Researcher: The target is a putative electron transfer flavoprotein alpha subunit from Alphaproteobacteria, possibly just one domain.

Target: MPLSLAEFVVSAGNGLSDLDTFRQVVAALHATPGASRVLCDSGLMPRHTQVGASGTVLAATCYFALGISGAPQHLQGVAGCEHVVAVNTDLHAAMIERAGLAVVQDAQAVMPALLRLLAEEAAGSGTAS

Starting 63-residue minibinder: MIDYEKLREKLGNEEYVEIKDNRIIIDVEKVSKEFLEELLKLIQEFKIYKRIVKVALELVEKR

Predicted structure:
């Protein structure tokens, strides 16, 4: 799925140290991966995943930002997104101010908890009936 | 569809959660478990919002 056409994008920012867990989150959510310019400049994420005015401009129904502070060029790339969810340790991050739902917490704590929840959903109802 | 007026009426002024300008900002280090339980009951739409509130609730329980 090309990033410019994706309806659900989950993006990694400089606040993440474990990109393997990030990729598992993207897969479990059936999302398209995105990334901040900082991660793409450092080679940790492919250039084609870069979100922003200097990368790909999105019109996704949902944009989920993990550890992204919200540089102006990044926010310009998500201005057209309908629902924005952000996880960031900085209450004053511009990405949090853009979000419709934000959690002030370390994304490195949020991602494993989200994966556990998604695994439980995929397993369906328990067998203890 | 999130009914922000109903959320504000039911949940009141919460020092550790901001419901302003149709945005919900949750500080996991300070928010009460009871607040998140009520918030979860009031969210009717968007799977991702419910999932993130459930994650916040788990993290509050572990702090």
């Amino acid at each position: 799925m090309p990033l410019s056409l994706a309806e659900f994008v989950v993006s990694a920012g400089n606040g993440l140290s474990d990109l393997d867990t990030f990729r598992q989150v993207v897969a479990a959510l059936h999302a398209t991966p995105g990334a901040s310019r900082v991660l793409c400049d450092s080679g940790l994420m492919p250039r084609h995943t870069q979100v922003g005015a200097s990368g790909t401009v999105l019109a996704a129904t949902c944009y989920f930002a993990l550890g992204i502070s919200g540089a102006p060029q990044h926010l310009q790339g998500v201005a057209g997104c309908e629902h924005v969810v952000a996880v960031n340790t900085d209450l004053h991050a511009a990405m949090i101010e853009r979000a419709g739902l934000a959690v002030v917490q370390d994304a490195q704590a949020v991602m494993p908890a989200l994966l556990r929840l998604l695994a439980e959903e995929a397993a369906g109802s328990g067998t203890a009936s | 569809m999130i009914d922000y007026e109903k959320l504000r009426e039911k949940l009141g002024n919460e020092e550790y959660v901001e419901i302003k300008d149709n945005r919900i900002i949750i500080d996991v280090e300070k928010v009460s478990k009871e607040f998140l339980e009520e918030l979860l009951k009031l969210i009717q739409e968007f799977k991702i919002y419910k999932r993130i509130v459930k994650v916040a609730l788990e993290l509050v329980e572990k702090r």

Where is the site?

Modeller: The binder's second strand pairs with the target's edge around A102 and V104, while its third helix covers target F64, V85, L101 and the helix spanning A109 to E121. These structures and outcomes are computed predictions, without any binding measurements.

Researcher: Each step swaps binder residues in the baseline, the best design so far. How does a version with Y4→H and R23→K compare?

Modeller: Predicted affinity is comparable, so the baseline stays. Y4 only grazes target G100, and histidine makes no lasting contact. Like arginine, K23 hydrogen-bonds to target E97's backbone, and it trades packing for a salt bridge there.

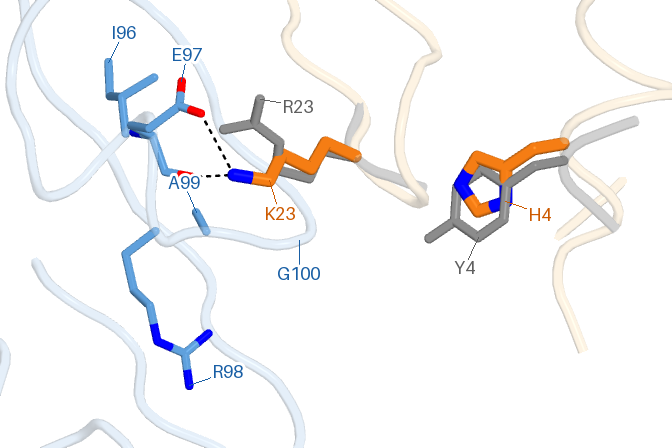
R23→K and Y4→H near target E97 and G100, with old side chains gray, new ones orange and target residues blue. In every panel, a dashed line is a polar contact in that particular model; only those that persist from model to model count as bonds in the text.

Researcher: Do R23→N and F46→N improve recognition?

Modeller: No, predicted recognition is unaffected. N23 hydrogen-bonds to the backbone of target I96, E97 and A99, but loop residue 46 nearly loses target H83. Gains and losses may cancel.

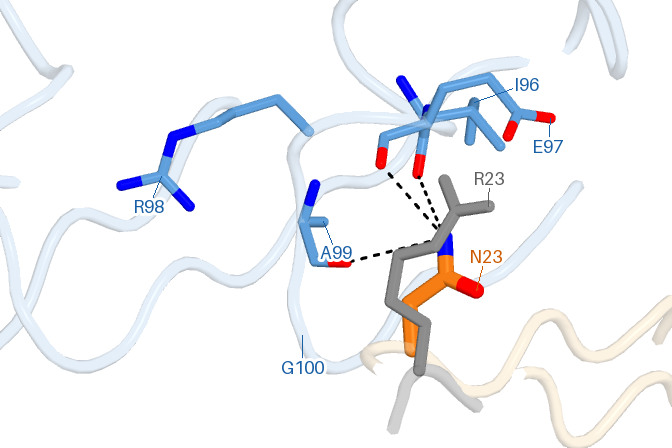
R23→N beside target I96, E97 and A99.

Researcher: What do Y49→M and K54→E do to affinity?

Modeller: They lower it in the model. In the third helix, methionine keeps tyrosine's packing against target V85 and L101. E54 still touches target L117 but brings negative charge near E121, so repulsion may contribute.

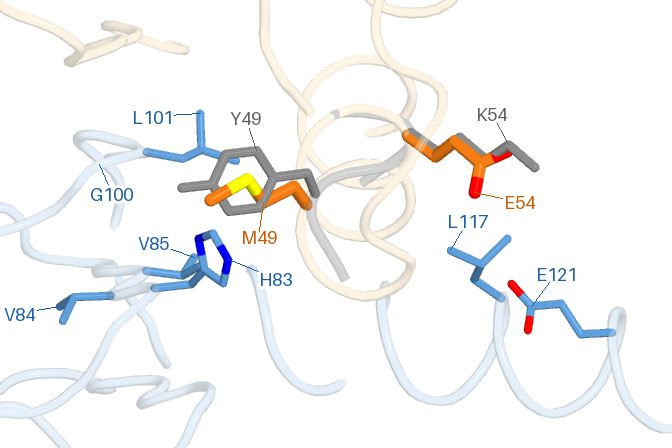
Y49→M and K54→E with target V85, L101, L117 and E121.

Researcher: Which way does binding move with Y49→H and K62→E?

Modeller: Predicted binding stays flat. H49 keeps a ring against target V85 and L101 and adds H83. E62 turns a like-charge encounter with target R116 into a salt bridge, but the binder's V28 loses its backbone bond to target V104.

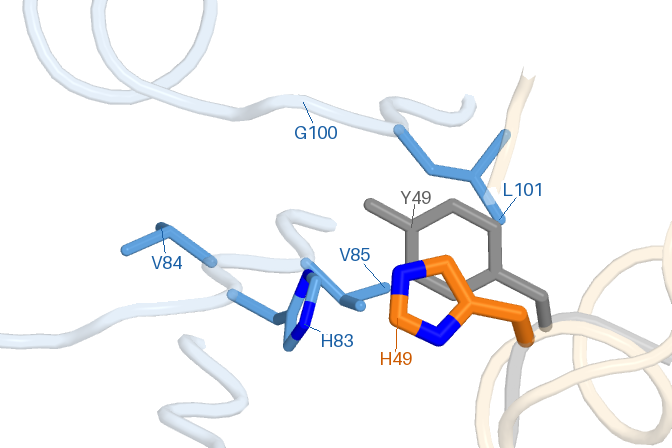
Y49→H against target H83, V85 and L101.

Researcher: How would a version with F46→V and I52→M compare?

Modeller: Its predicted affinity is higher, and it becomes the baseline. V46 still touches target H83. M52 keeps isoleucine's contacts with target F64 and L101 and also reaches V103 and L114, while the binder's Y49 gains a hydrogen bond to target V84's backbone. Flexible methionine may fill this hydrophobic pocket better, though neither swap is tested alone.

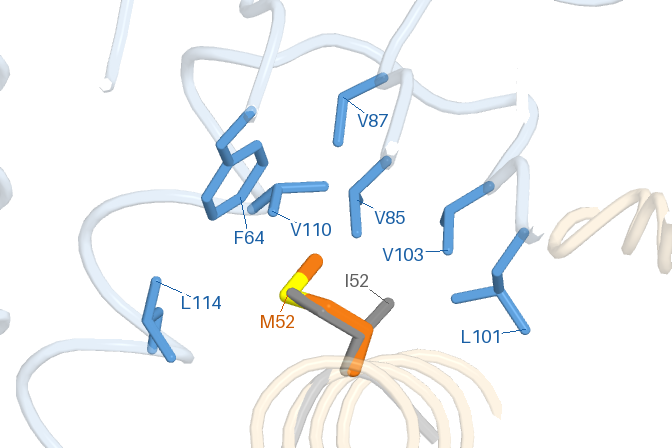
I52→M among target F64, L101, V103 and L114.

Researcher: Does I48→M improve recognition?

Modeller: No, it is about the same in the model. This third-helix residue keeps target F64 and V85 and exchanges F8 for L29, C62 and L114. The binder's M52 loses target L101 and Y49 loses its hydrogen bond, perhaps offsetting the extra reach. I48 stays.

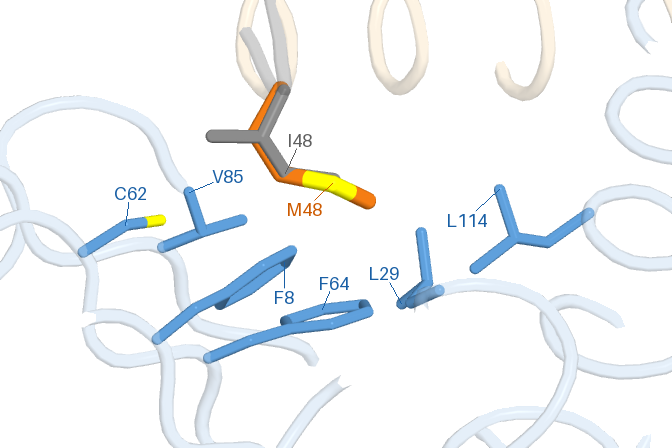
I48→M among target F8, L29, C62, F64 and L114.

Researcher: What do D27→A and M52→H do?

Modeller: They lower predicted affinity sharply, and the binder has no reliable placement. D27, on the pairing strand, only brushes target V104, whereas M52 sits among hydrophobic side chains. Burying polar histidine there is a plausible cause, but there are no trustworthy new contacts to check.

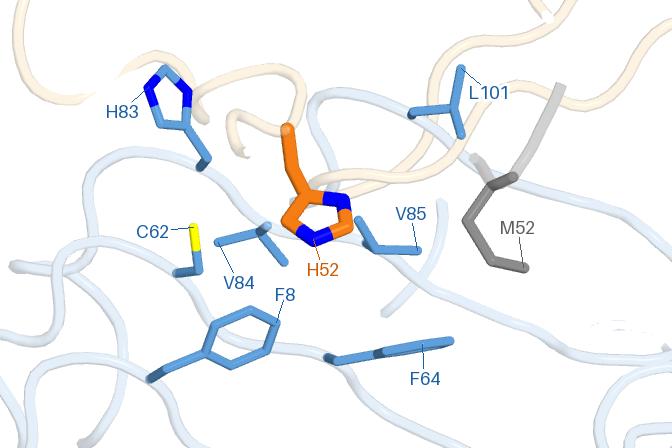
M52→H laid onto the baseline's pose, near target F64, V85 and L101.

Researcher: Which direction does binding take with I26→N and R51→H?

Modeller: Steeply downward, by prediction. N26 keeps the backbone bonds to target A102 and V104. H51 still lies against target L117 and L118, but a hydrogen bond replaces arginine's salt bridge to E121. Those changes hardly explain such a drop; losing hydrophobic I26 might also unsettle the binder's fold.

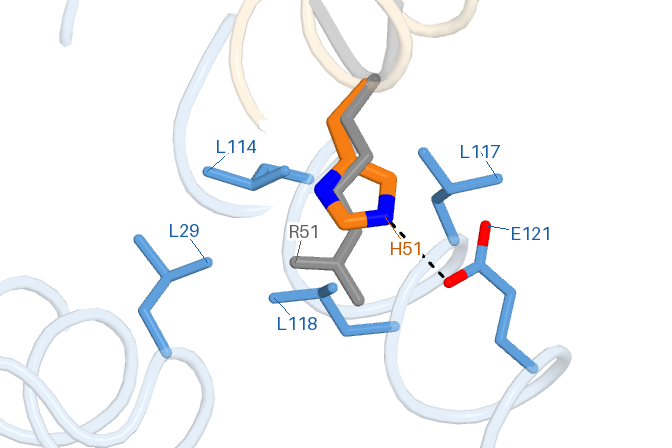
R51→H beside target L117, L118 and E121.

Researcher: Imagine the baseline with Y49→L and R51→I. How does it compare?

Modeller: Modelled affinity is lower. Tyrosine spans target H83, V85, G100 and L101 and bonds to V84, while leucine retains only L101. I51 scarcely reaches the target helix. The binder's K54 takes over the bridge to target E121, apparently without making up the loss.

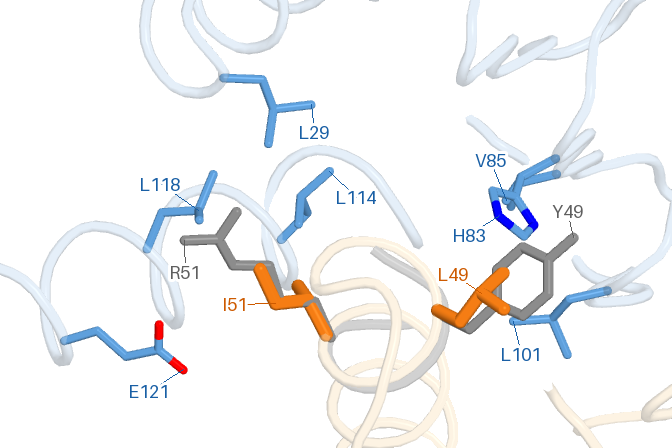
Y49→L and R51→I with target V85, L101, L118 and E121.

Researcher: Do V28→R and K54→E improve recognition?

Modeller: No, predicted recognition worsens. R28, just past the strand, still touches target Q105 but loses the backbone bond to V104, and neighbouring E29 loses its bond to target Q105. E54 again sits near target E121. Frayed pairing and repulsion could both contribute.

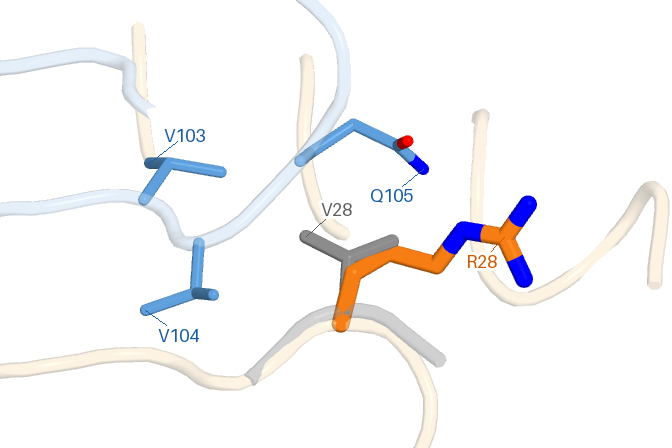
V28→R beside target V104 and Q105.

Researcher: What do Y49→L and R51→H do together?

Modeller: They lower computed affinity. L49 again holds only target L101, and H51 hydrogen-bonds to E121 in place of the salt bridge. The drop is smaller than when R51→H accompanies I26→N, hinting that the strand swap is costly.

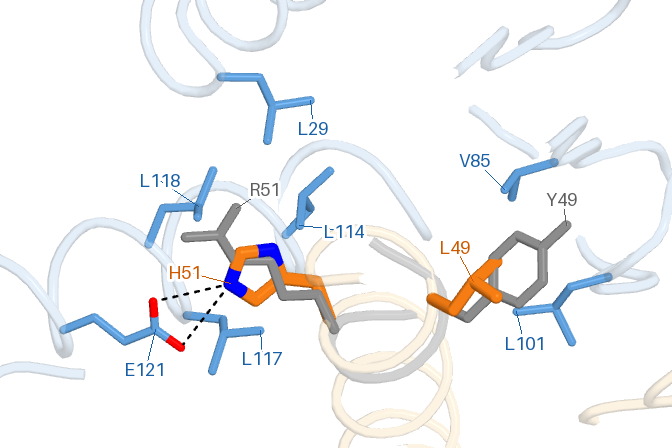
R51→H and Y49→L with target L101, L117 and E121.

Researcher: Which way does binding move with L7→I?

Modeller: Upward in the prediction, making this the new baseline. Neither residue at this first-helix position has lasting target contact. The binder's Y4 gains packing on target G100 while R23 loses it, which does not really explain the improvement.

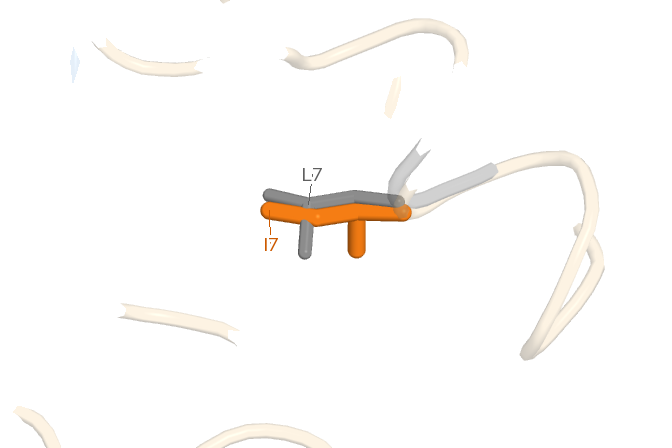
L7→I, with no target residue close enough to draw.

Researcher: How does a version with only I24→A compare?

Modeller: Its predicted affinity is lower. Alanine keeps the strand's backbone bonds to target G100 and A102 but cannot reach L101 as isoleucine does. This single swap suggests that the strand needs side-chain packing as well as backbone pairing.

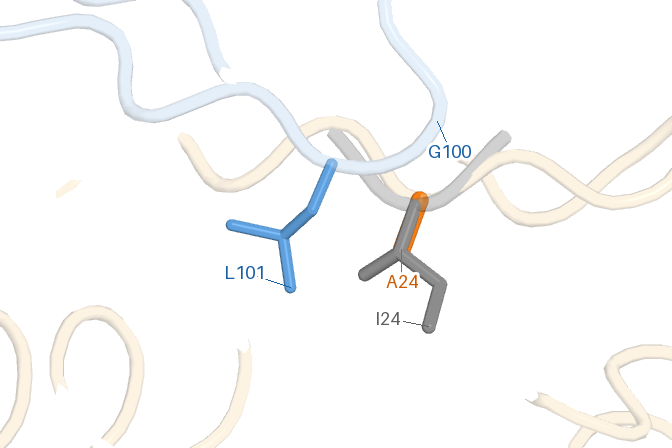
I24→A beside target G100 and L101.

Researcher: Do Y49→I and V55→W improve recognition?

Modeller: No, it is predicted to be far worse. I49 keeps target V85 and L101 but loses H83, G100 and the V84 bond. Third-helix residue 55 keeps target V110 and A113 but loses L114. Bonds to target V104 and Q105 also disappear, so bulky tryptophan may be wedging the partners apart.

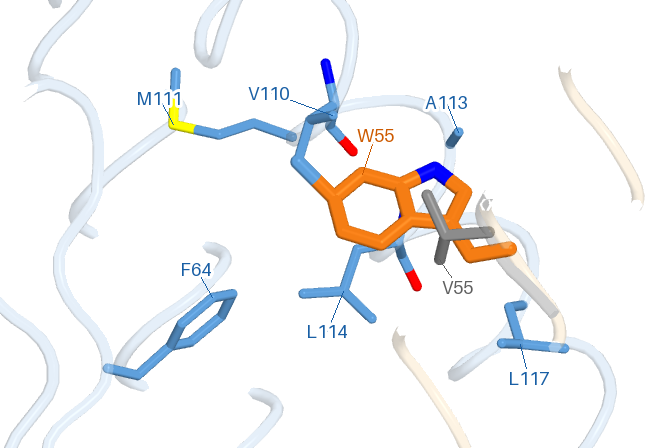
V55→W near target V110, A113 and L114.

Researcher: What do V46→S and E58→Y do?

Modeller: They lower modelled affinity. Serine lets go of target H83. Further along, Y58 rests against target A113 and R116 but gives up glutamate's salt bridge to R116. Since a design with N46 holds level with little H83 contact, the lost bridge seems the likelier cause.

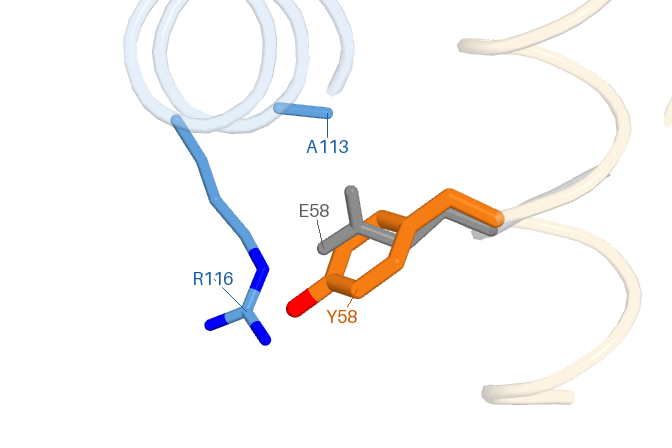
E58→Y beside target A113 and R116.

Researcher: Which direction does binding take with R51→Y and V53→F?

Modeller: Downward, in the model. Y51 adds packing with target L29 and L114 but replaces the E121 salt bridge with a hydrogen bond. F53 presses on target L101, which valine only skims. The extra bulk may disturb neighbours: the binder's I48 loses target F8, and Y49 loses H83.

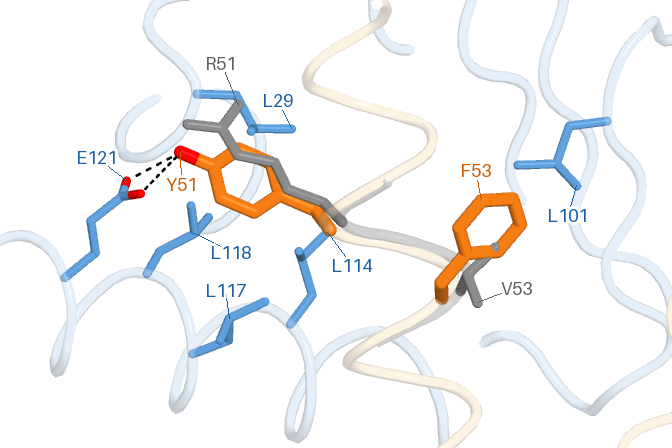
R51→Y and V53→F with target L29, L101, L114 and E121.

Researcher: Which design is best overall?

Modeller: The one carrying L7→I, F46→V and I52→M. It has a confidently modelled interface and is predicted to bind better than the start.

Final sequence: MIDYEKIREKLGNEEYVEIKDNRIIIDVEKVSKEFLEELLKLIQEVKIYKRMVKVALELVEKR

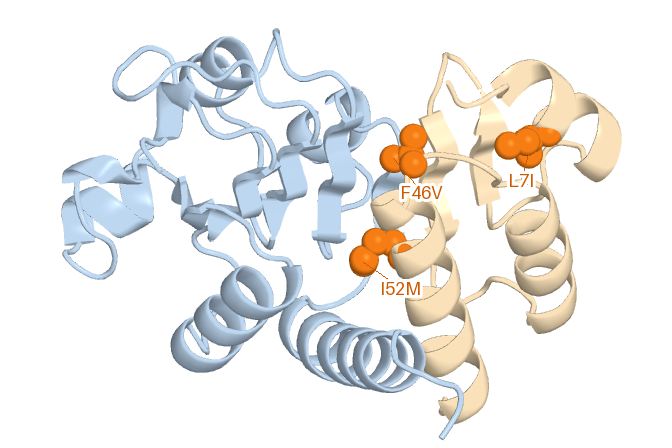
The final complex, with the target pale blue, the binder pale orange and changed side chains as orange spheres.

Researcher: What does this target want from a binder?

Modeller: The predictions favor backbone pairing from binder residues 24, 26 and 28 to target G100, A102 and V104, with hydrophobic side chains there, most clearly I24 against target L101.

On the third helix, they favor isoleucine or methionine at 48, methionine at 52 in the pocket by target F64, and compact valine at 55. Position 49 appears to suit a ring that can hydrogen-bond, tyrosine or perhaps histidine. Around that core, they favor complementary charges: R51 for target E121, and E58 for target R116.

They disfavor trimming I24. With less certainty, because these swaps come in pairs, they also disfavor polar residues at 26 or 52, arginine at 28, negative charge at 54, large aromatics at 53 or 55, and giving up either salt bridge.